# Minibinder design against a Streptomyces putative restriction endonuclease domain-containing protein

The starting design is a 63-residue minibinder that lays a strand and a helix against a putative restriction endonuclease domain-containing protein from Streptomyces.

Target sequence, possibly one domain of the protein: MPTASPRYQAMREALALLDDTVPGRFEITREGIVRDLAAPNRPHERTVALIRRRLGLVLPDDLLAHAGEPDVESGPEGILRRPDVMVIPWAAMEGDGAFDPRTLVAAVEIVSRSTPGNDWVGKLRDYSLLGIPAYAVFDPRAGRT

Starting binder: MISIKRTRKTLPGSDASFTEYVIEPGPDEPFYLLLFEYEDDEQLDLAVDILARRVRIARRRRQ

The predicted pose of the binder on its target:
């Protein structure tokens, strides 16, 4: 029930304007609006497909592994994020708009071999604040000798 | 107070490893952080199986 802060509302309005003018996918964090400029990446999308396929075989029947739109949003927490894969009830696909984070059972992130970084820390913080019960990071062992 | 429990494990039948953090900001709200390292599709599937098991546990504890 809590309403979004004025700061979050302003960032949401700014995103609406950016959708018309600036390419890229955007997230909202406690640090502000973050623009995702990563180009499409076939190895990453292959991993997404493999994770979704395996989850489809082993998850309870009422859950699915979803990738893509829409985002996960909490106005009260000031967060707009899109996990690489999310585990949600099938029933959540019948609604409109961004996913309510309380419906997510897990968020999944895949570490990019070409874009090393600690973005996982910010996402970890946000997903725990949103009450998502599981966060899994899949790190291919690239570059190890 | 927040409770954090860290465990280092290997995937069944493999030398691939994963790290599990169980973080409990409150008694009814466990949070599982799973850090999987994998080298191939077989290890990836094993890691996904672990994730699915933790999803089942997390759902039951939250109900």
């Amino acid at each position: 029930m809590p309403t979004a802060s004025p700061r979050y509302q302003a960032m949401r309005e700014a995103l609406a304007l950016l959708d018309d003018t600036v390419p890229g996918r955007f997230e909202i964090t406690r640090e502000g609006i973050v623009r995702d400029l990563a180009a499409p990446n076939r190895p990453h999308e292959r991993t997404v497909a493999l994770i979704r396929r395996r989850l489809g075989l082993v998850l309870p029947d009422d859950l699915l592994a979803h990738a893509g739109e829409p985002d996960v949003e909490s106005g009260p927490e000031g967060i707009l994020r899109r996990p690489d894969v999310m585990v949600i009830p099938w029933a959540a696909m019948e609604g409109d708009g961004a996913f309510d984070p309380r419906t997510l059972v897990a968020a999944v992130e895949i570490v990019s071999r070409s874009t090393p970084g600690n973005d996982w820390v910010g996402k970890l913080r946000d997903y725990s604040l949103l009450g998502i019960p599981a966060y899994a990071v899949f790190d291919p062992r690239a570059g190890r000798t | 107070m927040i409770s954090i429990k860290r465990t280092r494990k290997t995937l069944p039948g493999s030398d691939a490893s994963f790290t599990e953090y169980v973080i409990e900001p409150g008694p009814d709200e466990p949070f599982y952080l799973l850090l999987f390292e994998y080298e191939d599709d077989e290890q990836l599937d094993l890691a996904v199986d672990i994730l699915a098991r933790r999803v089942r546990i997390a759902r039951r504890r939250r109900q």

The binder's third strand pairs with the target's P133–R141 stretch through backbone hydrogen bonds from Y32, L34, F36 and Y38. Its helix covers a nonpolar surface that includes target I51, L55, V105 and F138, with salt bridges to target R46, R54 and D62. All structures and binding effects here are computed, and none is measured. Each variant edits the parent, the best binder so far.

1. Y38F and E39D change a tyrosine lying against target F138, D139 and P140 and a glutamate touching target R141. Predicted binding is about the same, and the parent stays. F38 keeps the tyrosine's contacts, suggesting that the hydroxyl is dispensable, while D39 adds a salt bridge to R141 without evident benefit.

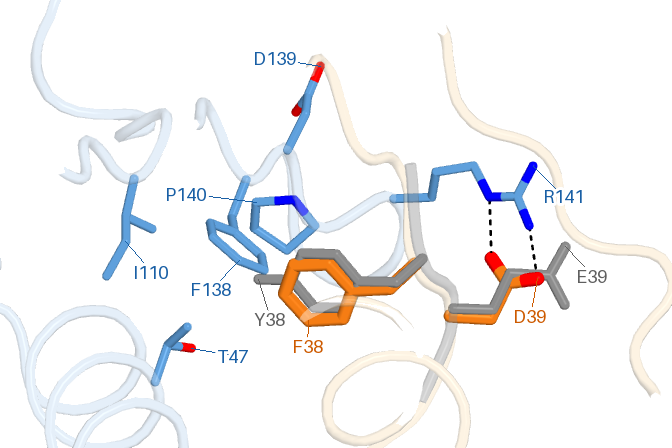
Y38F and E39D beside target F138, D139, P140 and R141, with old side chains gray, new ones orange and target residues blue. These views use one predicted model apiece and draw its polar contacts as dashes; the text counts only contacts that most of the models share.

2. F36L and L51N replace strand and helix residues that both rest on target A136 and F138. The pair is predicted to diminish binding greatly and is dropped. The binder cannot be placed reliably, so its new contacts are unknown. Shrinking one side chain and making the other polar may leave their shared nonpolar patch poorly covered.

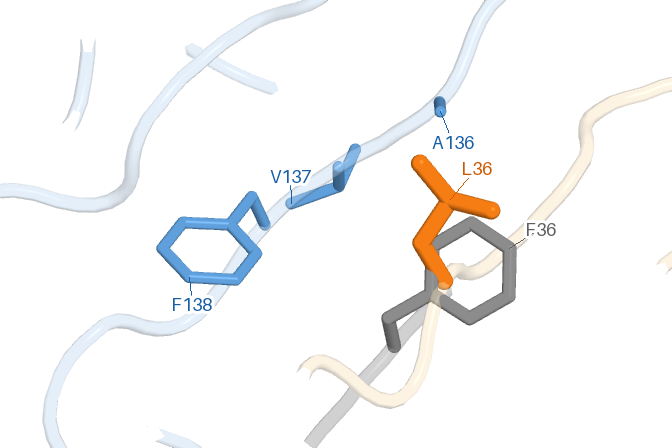
F36L beside target A136, V137 and F138.

3. L33I alters a contact with target L124 and Y135, and A58K one with target P133. Modelled binding hardly moves, so neither is kept. I33 retains only L124, K58 still meets P133, and binder F31 loses target L124, S128 and Y135. This end of the strand appears to tolerate looser packing.

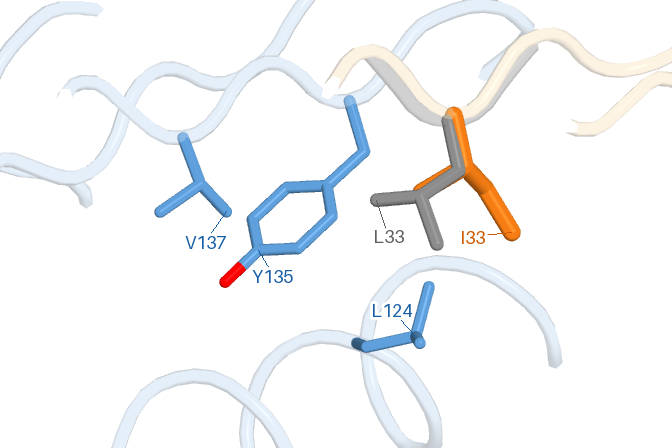
L33I with target L124, Y135 and V137.

4. F36S removes the ring on target A136 and F138, while A58N replaces the alanine on target P133. The prediction is essentially unchanged, as is the parent. S36 keeps the backbone bonds and F138, and N58 only grazes the target. Binder L34 now reaches target F138, perhaps compensating for the missing ring.

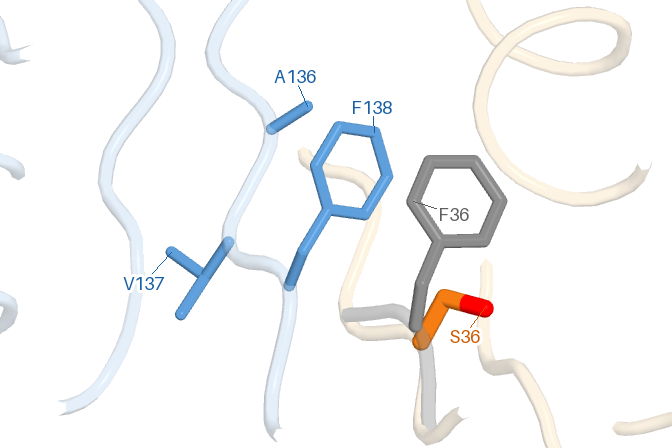
F36S near target A136, V137 and F138.

5. V48I enlarges a valine among target I51, R54, L55 and F138; R59Y replaces an arginine that pairs with target D62 and touches L63 and V105. Binding is predicted to stay level, and the edits are set aside. I48 keeps the same neighbours, as does Y59, whose hydrogen bond to D62 may stand in for the salt bridge.

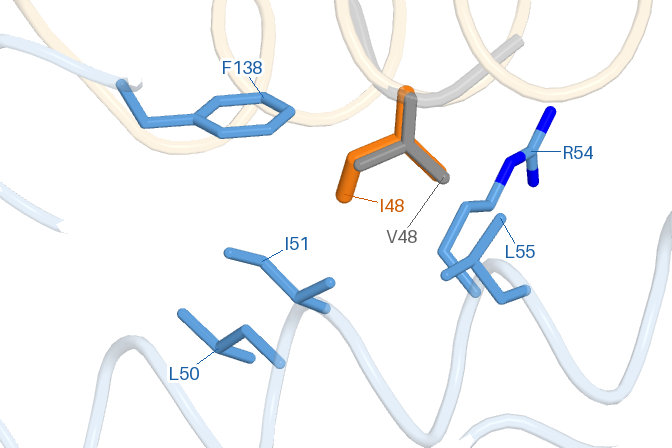
V48I among target I51, R54, L55 and F138.

6. Y38F, on target F138, D139 and P140, comes with V55I, at a valine touching target V105. Together they are predicted to boost binding, and this variant becomes the parent. F38 preserves its contacts, while I55 reaches target V87 and A106 as well as V105. Since Y38F made no evident difference alongside E39D, fuller nonpolar packing by isoleucine is a plausible reason, though neither edit is tested alone.

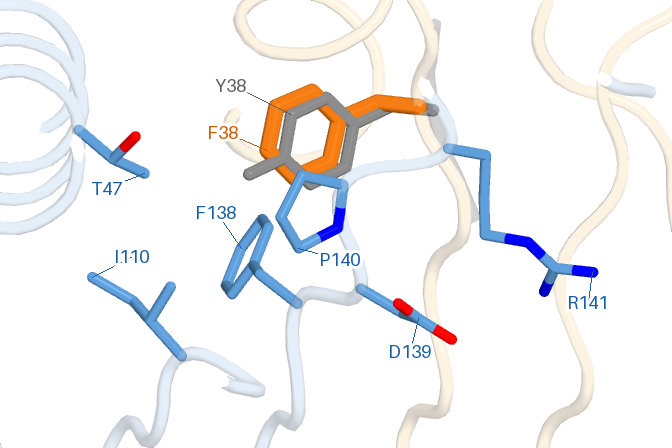
Y38F with target T47, I110, F138 and P140.

7. L34Y changes a leucine on target A136, and E39D shortens the glutamate against target R141. No appreciable change in binding is predicted, and the parent stands. Y34 keeps A136 and the backbone pairing, so a ring seems to fit. D39 again bridges to R141 and adds a backbone hydrogen bond with target R144.

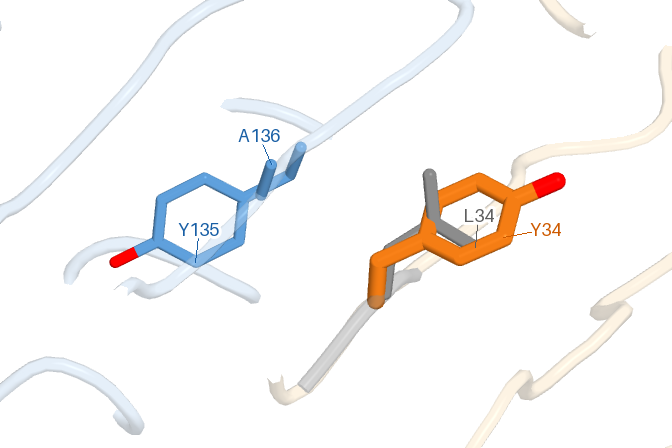
L34Y beside target Y135 and A136.

8. F31Y adds a hydroxyl to the ring among target L124, S128, I132, P133 and Y135, while R59E reverses the charge facing target D62. This variant is predicted to diminish binding and is discarded. Y31 touches only target G131, I132 and P133, and E59 only V105. A displaced ring and an acid near D62 could both contribute.

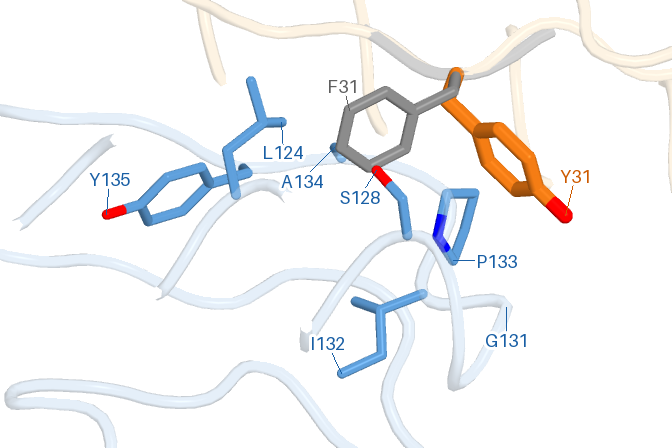
F31Y among target L124, S128, I132, P133 and Y135.

9. I55T puts a polar group where isoleucine meets target V87, V105 and A106; R59K changes the arginine on target D62, L63 and V105. Predicted binding diminishes, so the parent is retained. T55 holds only V105, and K59 only the salt bridge. Both lose nonpolar contacts, suggesting that keeping the charge pair is not enough.

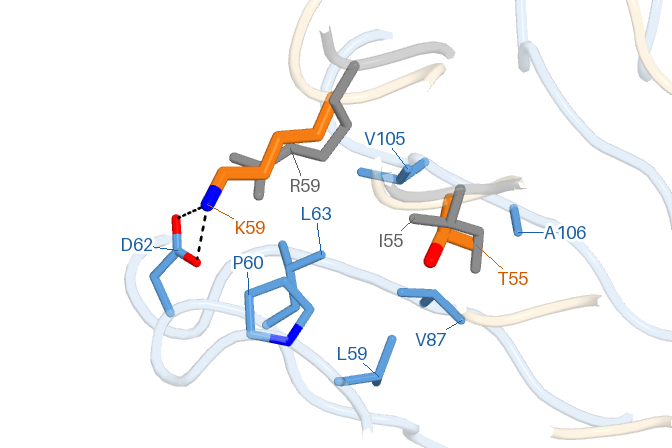
I55T and R59K with target D62, L63, V87, V105 and A106.

10. F38S takes the ring off target F138, D139 and P140, and L44Y enlarges a leucine on target L50, I51 and F138. The combination is predicted to diminish binding and goes no further. S38 makes only glancing contact and loses its backbone bonds, while Y44 trades L50 and I51 for target T47. Bulk at position 38 may help hold the strand's end in place.

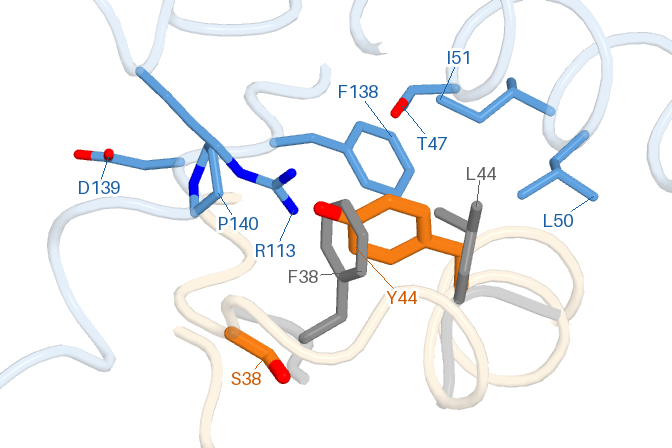
L44Y and F38S with target T47, L50, I51, F138 and P140.

11. F36Y adds a hydroxyl over target A136 and F138, and D45P replaces a helix residue against target R54. A large loss of binding is predicted, and neither edit is kept. Y36 retains its backbone bonds and F138, and P45 still touches R54, but binder L35 and A47 lose target W120 and F138, respectively. Proline lacks the amide hydrogen used in helical bonding and may distort the helix, though the tyrosine could also be costly.

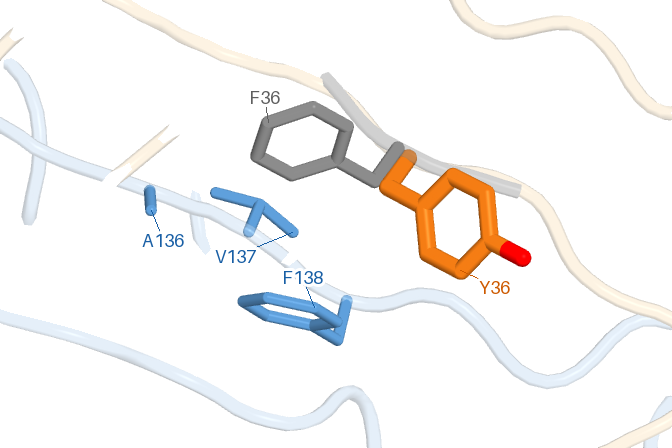
F36Y next to target A136, V137 and F138.

12. L33S shrinks the leucine on target L124 and Y135, while L51F enlarges the one on target A136 and F138. These edits are predicted to diminish binding and are left behind. S33 keeps only Y135; F51 leaves F138 and spreads across target A106, V108 and A134–A136. Binder Y32 and L34 lose packing contacts, so the new ring may crowd the paired strand.

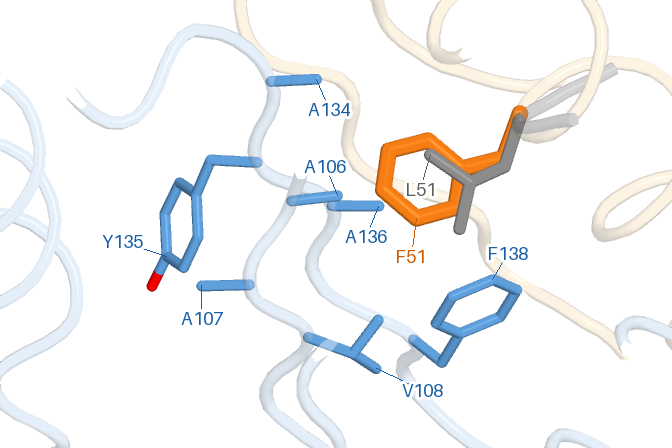
L51F among target A106, V108, A134, A136 and F138.

13. L34K introduces a charge at the leucine on target A136, and E39Q removes one beside target R141. Modelled binding falls sharply, leaving the parent in place. K34 keeps the backbone bonds but loses A136, and Q39 merely brushes the target. A lysine in nonpolar surroundings is a likely cost, possibly compounded by weaker attraction to R141.

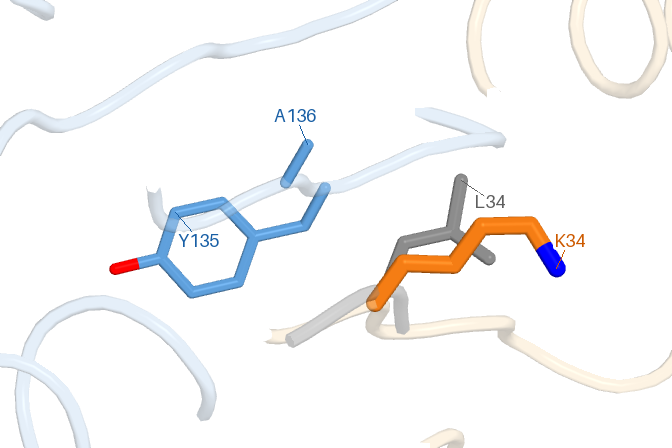
L34K near target Y135 and A136.

14. F38L replaces the ring on target F138, D139 and P140, and D49E lengthens the acid paired with target R54. Predicted binding roughly matches the parent, which stays. L38 keeps F138 and the backbone bonds, suggesting that leucine is bulky enough. E49 gives up the salt bridge, which appears dispensable here.

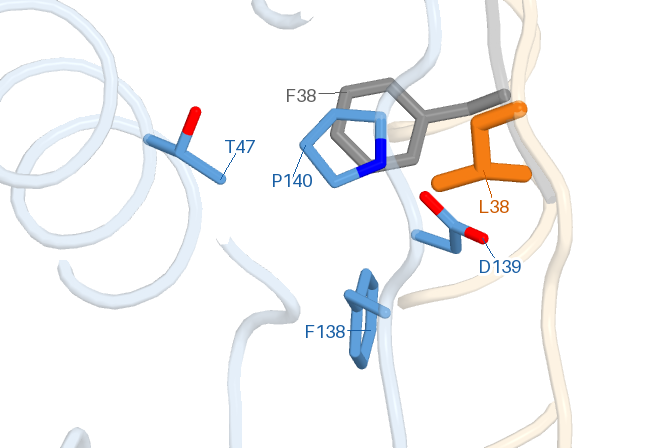
F38L with target T47, F138, D139 and P140.

15. Y32M and F36N replace rings lying on target A134 and on target A136 and F138, respectively. The pair is predicted to diminish binding severely and is dropped. Backbone pairing survives, but the A134 and A136 contacts do not. Because serine at 36 is tolerated in variant 4, losing that ring is an incomplete explanation; the cost may lie with M32, asparagine specifically, or the combination.

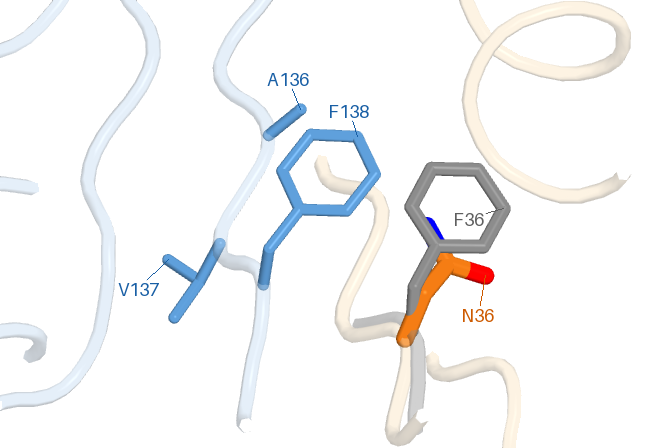
F36N beside target A136, V137 and F138.

16. P25L and E29R change residues in the binder's second and third strands, neither in steady contact with the target. They are predicted to boost binding, and both pass into the new parent. L25 only skims target S128, and R29 finds no lasting partner. The contacts do not explain the gain.

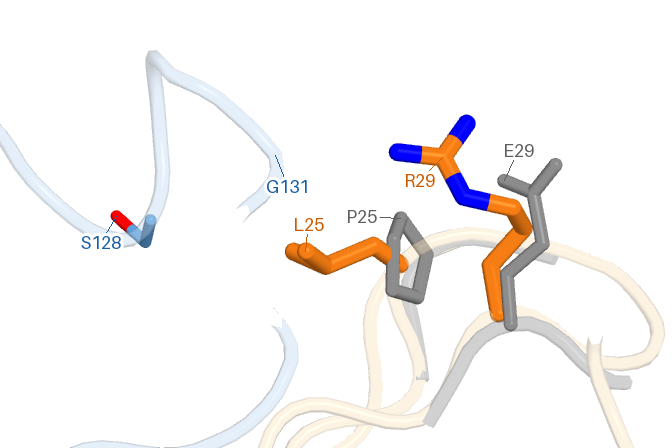
P25L and E29R with target S128 and G131.

17. P30Y replaces a proline that grazes target P133, and R59H the arginine on target D62, L63 and V105. Binding is predicted to remain much the same, so neither is adopted. Y30 stays peripheral, while H59 hydrogen-bonds to D62 and touches target P60 and L63. As with tyrosine, engaging both D62 and L63 may be enough to replace arginine.

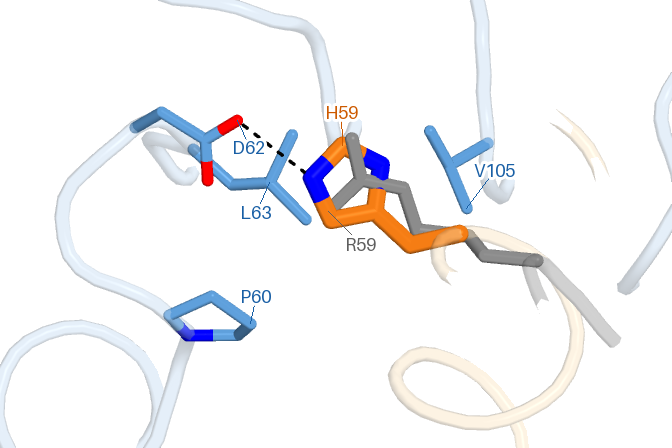
R59H among target P60, D62, L63 and V105.

The best design is variant 16, carrying P25L, E29R, Y38F and V55I. It is predicted to bind better than the starting design, and its interface is modelled with confidence.

Final binder: MISIKRTRKTLPGSDASFTEYVIELGPDRPFYLLLFEFEDDEQLDLAVDILARRIRIARRRRQ

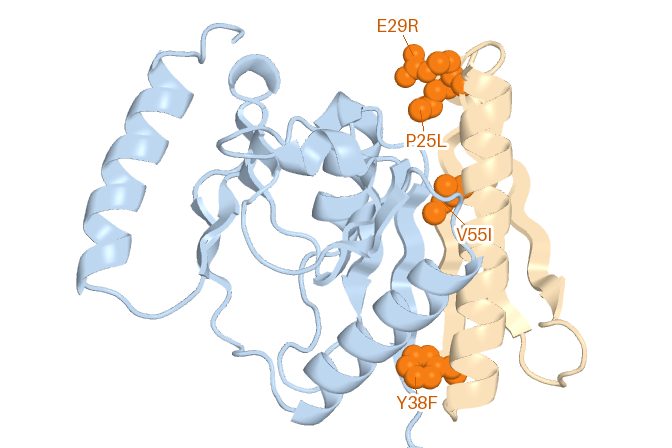
The final complex, with the target pale blue, the binder pale orange and the side chains changed by P25L, E29R, Y38F and V55I as orange spheres.

The predictions favor a binder strand paired along target P133–R141 through positions 32, 34, 36 and 38, beside a helix that covers the nonpolar surface around target F138. Since edits come in pairs, individual preferences are inferences. On the strand, they point to keeping F31 and Y32, with leucine or isoleucine at 33, leucine or tyrosine at 34, and a ring or leucine at 38. Phenylalanine is the safest choice at 36, although serine is tolerated once. Binder L25 and R29 are worth keeping together, despite their unclear role.

On the helix, the predictions favor aliphatic side chains at 44, 48 and 51, isoleucine at 55, and a residue at 59 that both bonds to target D62 and touches L63. Salt bridges from binder positions 39 and 49 seem to matter little. The predictions argue against a charge at 34, small polar residues at 33, 38, 51 or 55, rings at 44 or 51, an acid at 59, and proline within the helix.